The target was the putative Se/S carrier protein-like domain-containing protein from Porphyromonas crevioricanis, or possibly one domain of it.

Target sequence: MAGCNSFYVIFASTRAFLQALERIRKADIPHQVRTVPDYLHPECGMCLYIPAAYRSQSEEKIGQQPDTLFID

Starting nanobody, numbered sequentially along the chain: QVQLQESGGGLVQAGGSLRLSCKASGIVSSIESMTWYRQAPGKERELVALILSSGKSATVDSVKGRFTISRDNVQNTVYLEMNNLKPEDTAVYYCNAKLRFSPPDYWGQGTQVTVSS

In silico complex, binder last:
Amino acid sequence: MAGCNSFYVIFASTRAFLQALERIRKADIPHQVRTVPDYLHPECGMCLYIPAAYRSQSEEKIGQQPDTLFID
Amino acid sequence: QVQLQESGGGLVQAGGSLRLSCKASGIVSSIESMTWYRQAPGKERELVALILSSGKSATVDSVKGRFTISRDNVQNTVYLEMNNLKPEDTAVYYCNAKLRFSPPDYWGQGTQVTVSS
């Protein structure tokens, strides 16, 4: 089962990705930047990969947006 | 464990070009991403461009089409090619390296870019 200890955040745009990345980094939240698989046909080819323990903090810092997906 | 050295800054006329370099040394195989930041006097430091070890990259909208980030994995160097420079690009430019899951980040000392009108 993928993602049992971590989750992904997928963004609708490069702008949204860069904004979220800056907020995550300023908050010192552990993360990786990973490529989004091509079959998802992403406008932004990068996503965040974050330990599950930081889910609530990450949601707070990134904010709730309809086009931002948090995937376990 | 990682040392970063920026170079390539200087004084340039508006419309001109510069290429910044960030050479990484030390345990460079663990670097996940390299990021250029800049800080103008009296302003907060802002992200400009990011490049992953895979070569995938992104730039902020304010410099899109003018700045290009690239990397040379043999030289362990990341470049920021800056074209059509404007006075508002004047800042100290900092290179940042982030390792996998390993805060804190590593920072260079910065290189001054000054764009005269």
């Amino acid at each position: 089962m993928a993602g049992c200890n971590s989750f992904y955040v997928i963004f609708a745009s490069t702008r949204a990705f860069l904004q979220a990345l800056e907020r995550i980094r300023k908050a010192d939240i552990p993360h990786q930047v990973r490529t989004v698989p091509d079959y998802l046909h992403p406008e932004c080819g990068m996503c965040l990969y974050i330990p599950a323990a930081y889910r609530s903090q990450s949601e707070e810092k990134i904010g709730q947006q309809p086009d931002t997906l948090f995937i376990d | 464990q990682v040392q970063l050295q920026e170079s390539g800054g200087g004084l340039v006329q508006a419309g001109g070009s510069l290429r910044l370099s960030c050479k990484a040394s030390g345990i460079v195989s663990s670097i996940e991403s390299m990021t250029w930041y800049r800080q103008a006097p009296g302003k907060e430091r802002e992200l400009v461009a990011l490049i992953l070890s895979s070569g995938k990259s992104a730039t902020v909208d304010s410099v899109k089409g003018r700045f290009t980030i690239s990397r040379d994995n043999v030289q362990n160097t990341v470049y920021l090619e800056m074209n059509n420079l404007k006075p508002e690009d004047t800042a100290v430019y900092y290179c940042n390296a982030k390792l996998r899951f390993s805060p804190p980040d590593y920072w260079g000392q910065g290189t001054q870019v000054t764009v005269s009108s």

All structures and effects on binding described here came from computer prediction, not from laboratory measurement.

The first design made the swaps L50M/N96S in the starting nanobody, which served as the parent, meaning the best design so far. Leu50 in CDR2 had rested against target Met46, while Asn96 in CDR3 had only grazed target Arg25. The prediction flagged a large loss of affinity. The model could not place the nanobody reliably. Flexible methionine may have fitted less snugly than branched leucine, but the two swaps could not be judged separately.

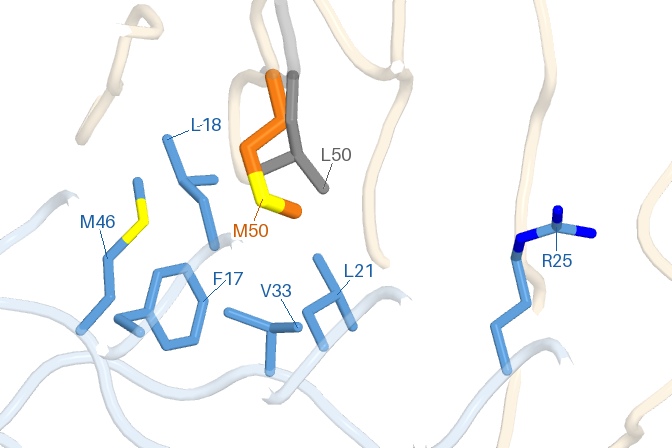
L50M near target Leu18, Leu21 and Met46, with the old side chain gray, the new one orange and target residues blue. The close-ups each come from a single predicted structure, whose polar contacts are dashed; a bond that most other predictions lack is treated as absent in the text.

K98E/R100F changed two basic CDR3 residues. Lys98 had lain against target His31, and Arg100 had sat near the like charge of target Arg34. Predicted recognition of the target was poorer than in the parent. The nanobody docked differently, with Glu98 just brushing target Thr14 and Phe100 brushing target Arg15. Any relief from charge repulsion apparently did not make up for losing the original arrangement.

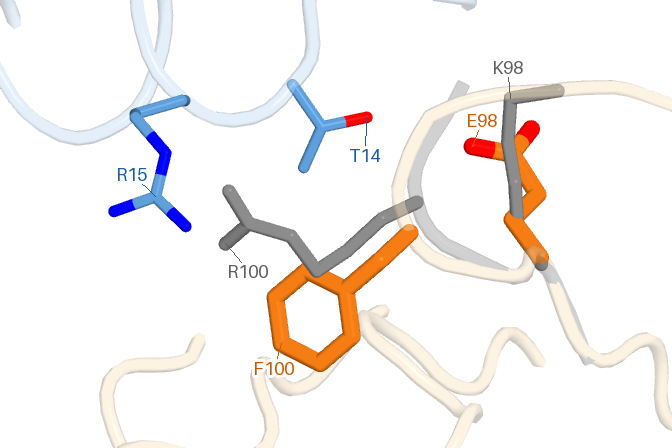
K98E/R100F near target Thr14 and Arg15, with the parent overlaid on the new pose.

L52W/A58W put two tryptophans into CDR2, where Leu52 had contacted target Val33 and Met46, and Ala58 had contacted target Leu18. Modelled affinity declined steeply. No dependable binding arrangement emerged. The patch is hydrophobic, but one or both large rings probably exceeded the available space.

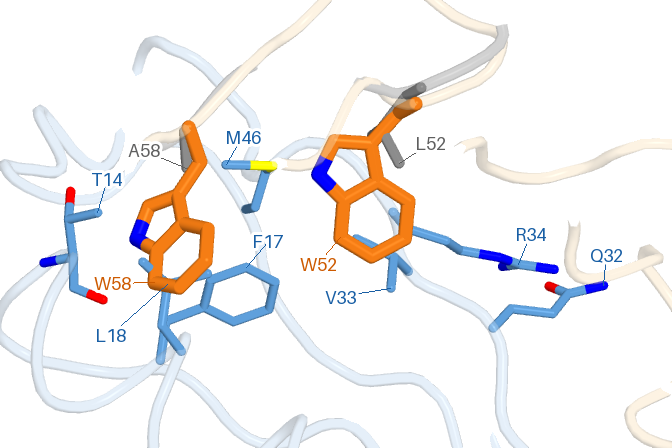
L52W/A58W overlaid on the parent's pose, near target Leu18, Val33 and Met46.

L50A alone shortened the leucine that lay against target Met46. The model flagged a severe loss of affinity. It found no convincing complex, and here a single swap was responsible. Alanine likely left a gap where leucine had buried nonpolar surface.

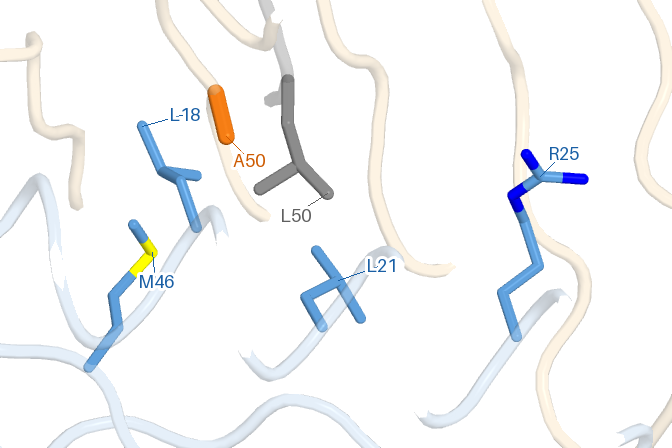
L50A near target Leu18, Leu21 and Met46.

L50R gave the same Met46-facing position a long, charged side chain. Recognition was predicted to be far poorer than in the parent. The docking was again uncertain. Burying a charge among nonpolar residues is costly, and target Arg25 nearby may have added repulsion.

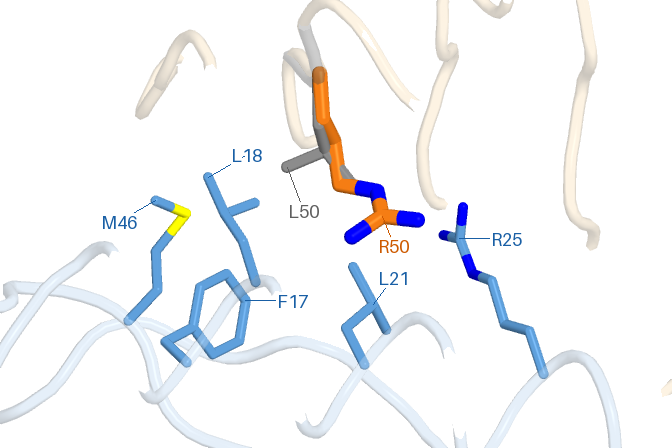
L50R overlaid on the parent's pose, near target Leu21, Arg25 and Met46.

S33R replaced a CDR1 serine that had hydrogen-bonded to target Arg25. Computed affinity dropped sharply. The nanobody had no trustworthy placement, plausibly because a small hydrogen-bonding partner had become a bulky positive group facing another arginine.

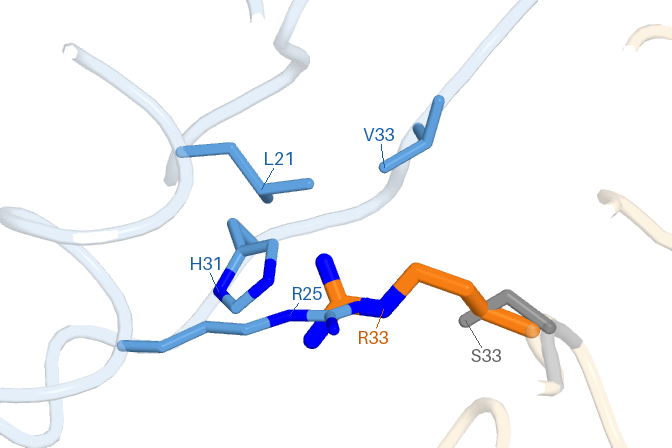
S33R overlaid on the parent's pose, near target Arg25, His31 and Val33.

T35V/K98R altered the nanobody's Thr35, a CDR1 residue hydrogen-bonded to target Arg25, and Lys98, which lay against target His31. The prediction flagged a loss of affinity. Val35 kept no consistent contact. Arg98 formed a salt bridge with target Glu22 and a hydrogen bond with His31, but also approached the positive Arg25. Elsewhere, the nanobody's Tyr37 engaged Glu22, its Asp105 paired with Arg25, and its Arg100 no longer crowded target Arg34. The missing hydroxyl and the new repulsion may have outweighed these gains.

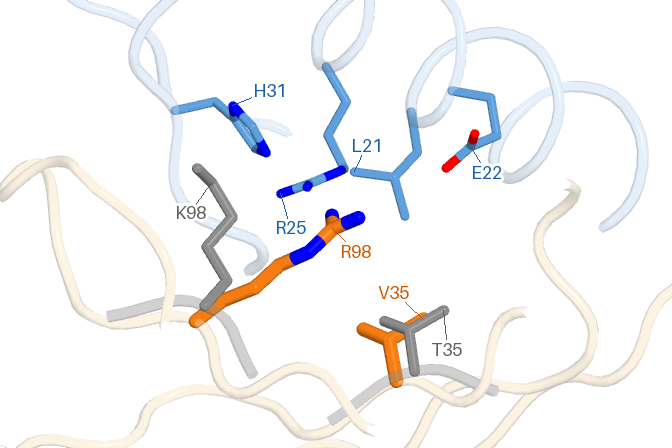
T35V/K98R near target Glu22, Arg25 and His31.

L50A/S57L changed two CDR2 neighbors of target Met46, which Leu50 had pressed against and Ser57 had only skimmed. Modelled recognition was much poorer than in the parent. No reliable complex formed. As with L50A alone, the shortened side chain probably left a gap, and leucine at 57 did not compensate.

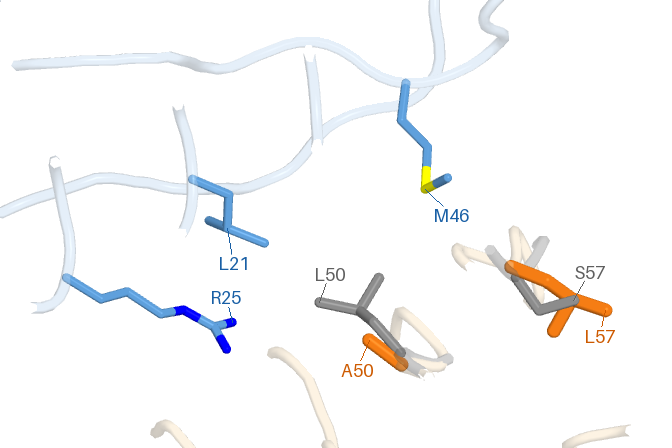
L50A/S57L overlaid on the parent's pose, near target Leu21, Arg25 and Met46.

L50F/T59I placed a ring at the Met46-facing position and replaced Thr59, a CDR2 residue in light contact with target Thr14 and Leu18. Predicted affinity declined heavily. The model could not settle on a placement. This suggested that position 50 needed leucine's shape as well as its hydrophobicity, although T59I may have contributed.

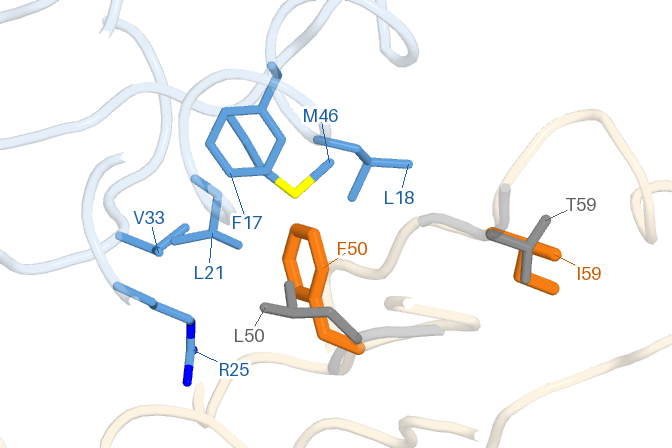
L50F/T59I near target Leu18, Leu21 and Met46.

F101L replaced the CDR3 ring that had nestled among target Pro30, His31, Gln32, Tyr49 and Pro51. The model flagged a gain in affinity, and this design became the parent. Leu101 itself only grazed target Arg34, while in the framework Tyr37 gained a hydrogen bond to target Glu22 and Arg45 gained a backbone hydrogen bond to target Arg25. The local contacts did not explain the gain, though the smaller side chain may have let the nanobody seat differently.

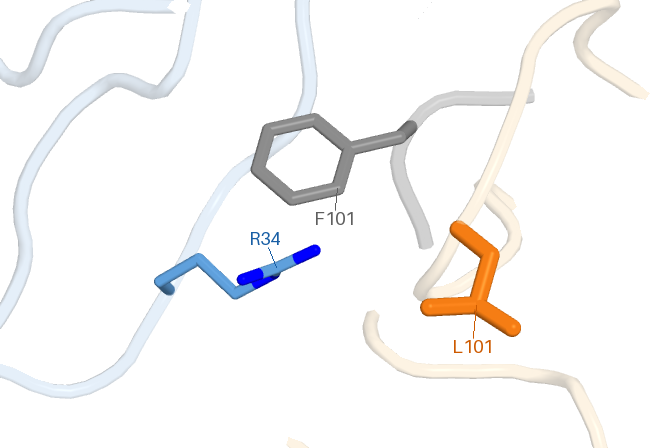
F101L near target Arg34, with the earlier nanobody overlaid on the new pose.

S54Q/P103K changed Ser54 in CDR2, which had touched and hydrogen-bonded to target Thr35, and Pro103 in CDR3, which had brushed target Gln32. Predicted recognition was poorer than in the parent. Gln54 still touched the threonine but lacked the hydrogen bond, and Lys103 found no lasting partner. Both recently gained framework hydrogen bonds vanished, as did the contact of the nanobody's Leu47 with target Glu22. Either swap could have shifted the fit.

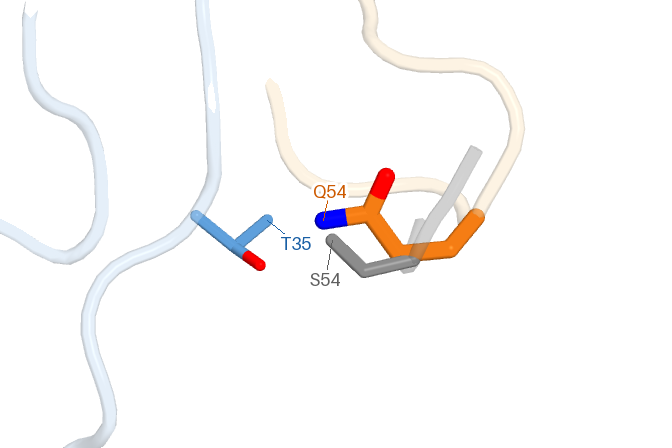
S54Q near target Thr35.

E32N/K98E changed Glu32 in CDR1, then only loosely touching target Val33, Arg34 and Thr35, and Lys98, which lay against and hydrogen-bonded to target His31. Computed affinity improved, making this the new parent. Asn32 settled against target Gln32 and hydrogen-bonded to it and to the backbone of target Val33. Glu98 kept the His31 contacts and added a salt bridge to target Arg25. The nanobody's Thr35 regained its bond to Arg25, although Tyr37, Arg45 and Leu47 each gave up a contact. An acid beside Arg25 made chemical sense, but K98E had also appeared in an unsuccessful pair, so its value may have depended on context.

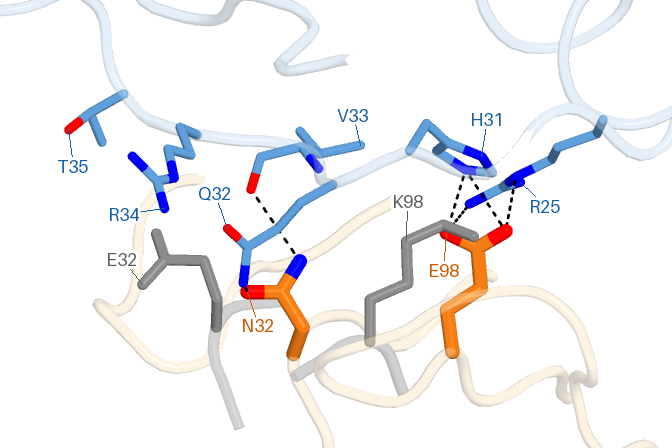
E32N/K98E near target Arg25, His31, Gln32 and Val33.

L50P/P103V replaced Leu50, still against target Met46, and Pro103, now against target Pro30. The prediction flagged a large loss of affinity. No credible docking remained. Proline could have distorted the strand at 50 while removing the leucine contact, and valine at 103 may have loosened CDR3.

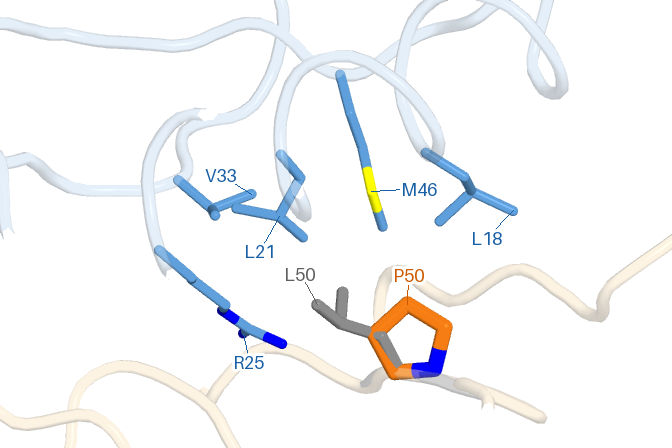
L50P overlaid on the parent's pose, near target Leu18, Leu21 and Met46.

S102I replaced a CDR3 serine whose backbone had hydrogen-bonded to that of target His31. Modelled recognition fell below the parent's. Ile102 made no persistent contact, and the nanobody's Tyr37 lost its bond to target Glu22, though Leu47 regained contact with target Leu21. The larger side chain may have nudged the loop out of its backbone pairing.

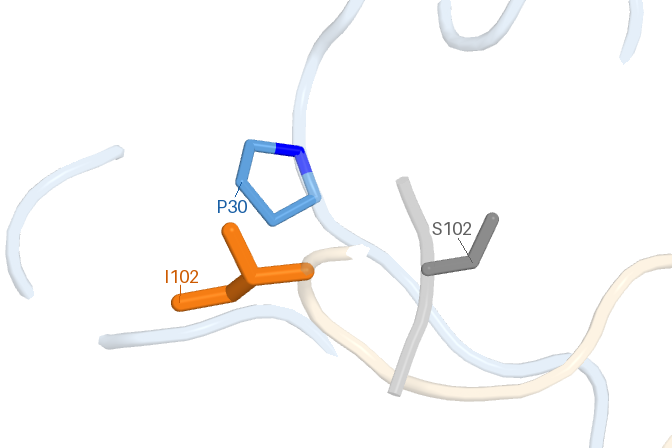
S102I near target Pro30, with the parent overlaid on the new pose.

S33V/R100P changed two lightly engaged residues: Ser33 had skimmed target Arg25, and Arg100 had skimmed target His31 and Gln32. Predicted affinity rose, and both swaps were carried forward. The new valine only brushed target Arg25 and Val33, whereas Pro100 rested against Gln32. The nanobody's Leu101 gained a backbone hydrogen bond to His31, its Thr35 leaned against Arg25, and its Leu50 reached target Leu18, while Ala58 lost touch with target Met46. Proline may have held CDR3 in a useful shape, but neither swap was tested alone.

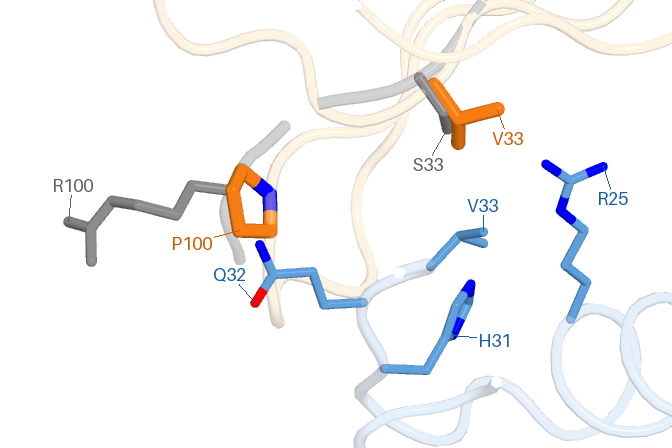
S33V/R100P near target Arg25, His31, Gln32 and Val33.

S102V revisited Ser102, which in this parent had no regular target contact. The model flagged essentially no change in affinity, and the parent was kept. Val102 also stayed clear of the target. With Leu101 now making the backbone bond to target His31, position 102 probably mattered less than when isoleucine was tried.

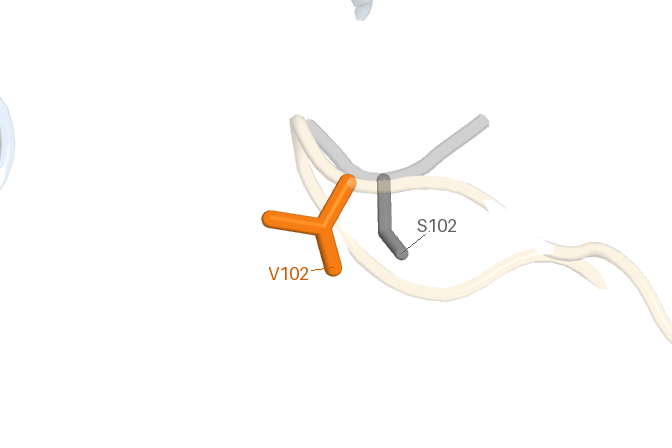
S102V, with no target residue close enough to be drawn.

S57V/L101S changed Ser57, at the edge of target Met46, and Leu101, which besides its backbone bond now lay among target His31, Gln32, Tyr49 and Pro51. Predicted recognition was far poorer than in the parent. The complex could not be modelled with confidence. Serine was likely too small and polar for that patch, though S57V could have shared responsibility.

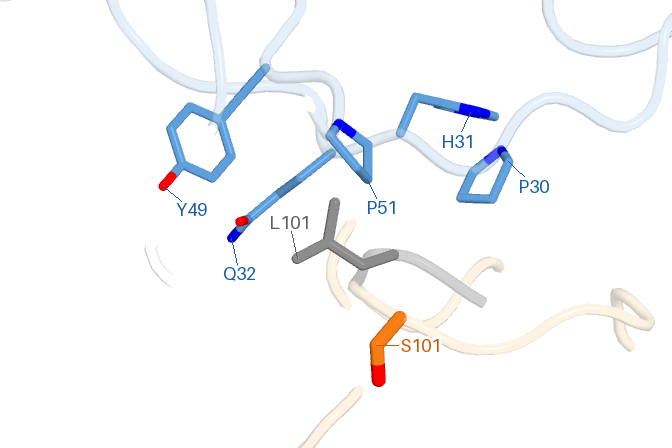
L101S overlaid on the parent's pose, near target His31, Gln32, Tyr49 and Pro51.

S54D/L101D put acids at Ser54, then just touching target Thr35, and at Leu101 in the same patch around target Tyr49. Computed affinity declined steeply. The nanobody took a different position, with Asp54 forming a salt bridge to target Arg15 and Asp101 holding no stable contact. The new ion pair apparently could not replace the lost nonpolar anchor.

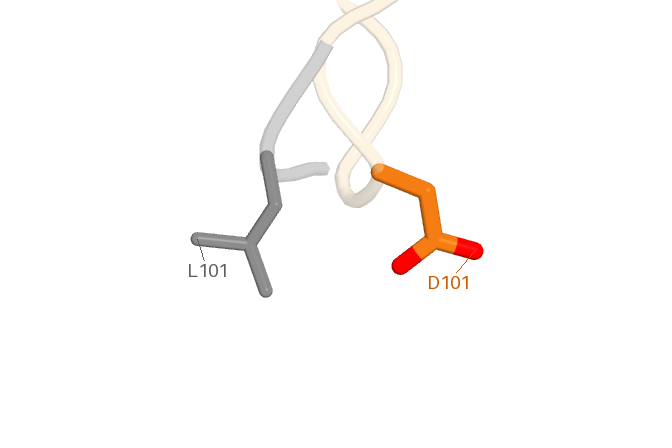
L101D with the parent overlaid on the new pose and no target residue close enough to be drawn.

The best design overall carried E32N/S33V/K98E/R100P/F101L. It had a confidently modelled interface and was predicted to bind far better than the starting nanobody.

Final sequence: QVQLQESGGGLVQAGGSLRLSCKASGIVSSINVMTWYRQAPGKERELVALILSSGKSATVDSVKGRFTISRDNVQNTVYLEMNNLKPEDTAVYYCNAELPLSPPDYWGQGTQVTVSS

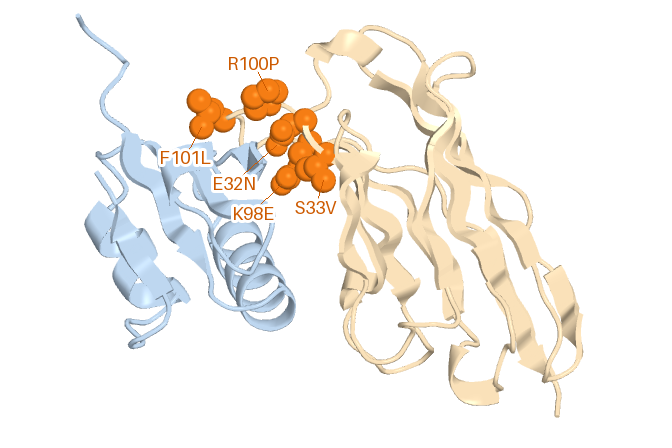
The whole final complex, with the target pale blue, the nanobody pale orange and the changed side chains as orange spheres.

For this target, the predictions favored medium-sized nonpolar side chains over the patch formed by its Leu18, Val33 and Met46. The binder's Leu50 was central, since every design replacing it fared far worse, and Leu47, Leu52 and the small Ala58 surrounded it. A second nonpolar anchor, Leu101, met target His31, Gln32, Tyr49 and Pro51, flanked by Pro100 and Pro103.

Around these anchors, the predictions favored polar partners matched to the target's groups. Target Arg25 was met by the binder's acidic Glu98 and the hydroxyls of Thr35 and Tyr37, with Tyr37 also bonding to target Glu22. The binder's Asn32 bonded to the target's Val33 backbone, Asp61 paired with target Arg15, and Lys56 lay along target Thr35, Gly45 and Met46. Several of these roles rested on modelled contacts or paired swaps alone. The predictions argued against changing Leu50, crowding its neighborhood with tryptophans, placing arginine near target Arg25, or making position 101 small and polar or charged.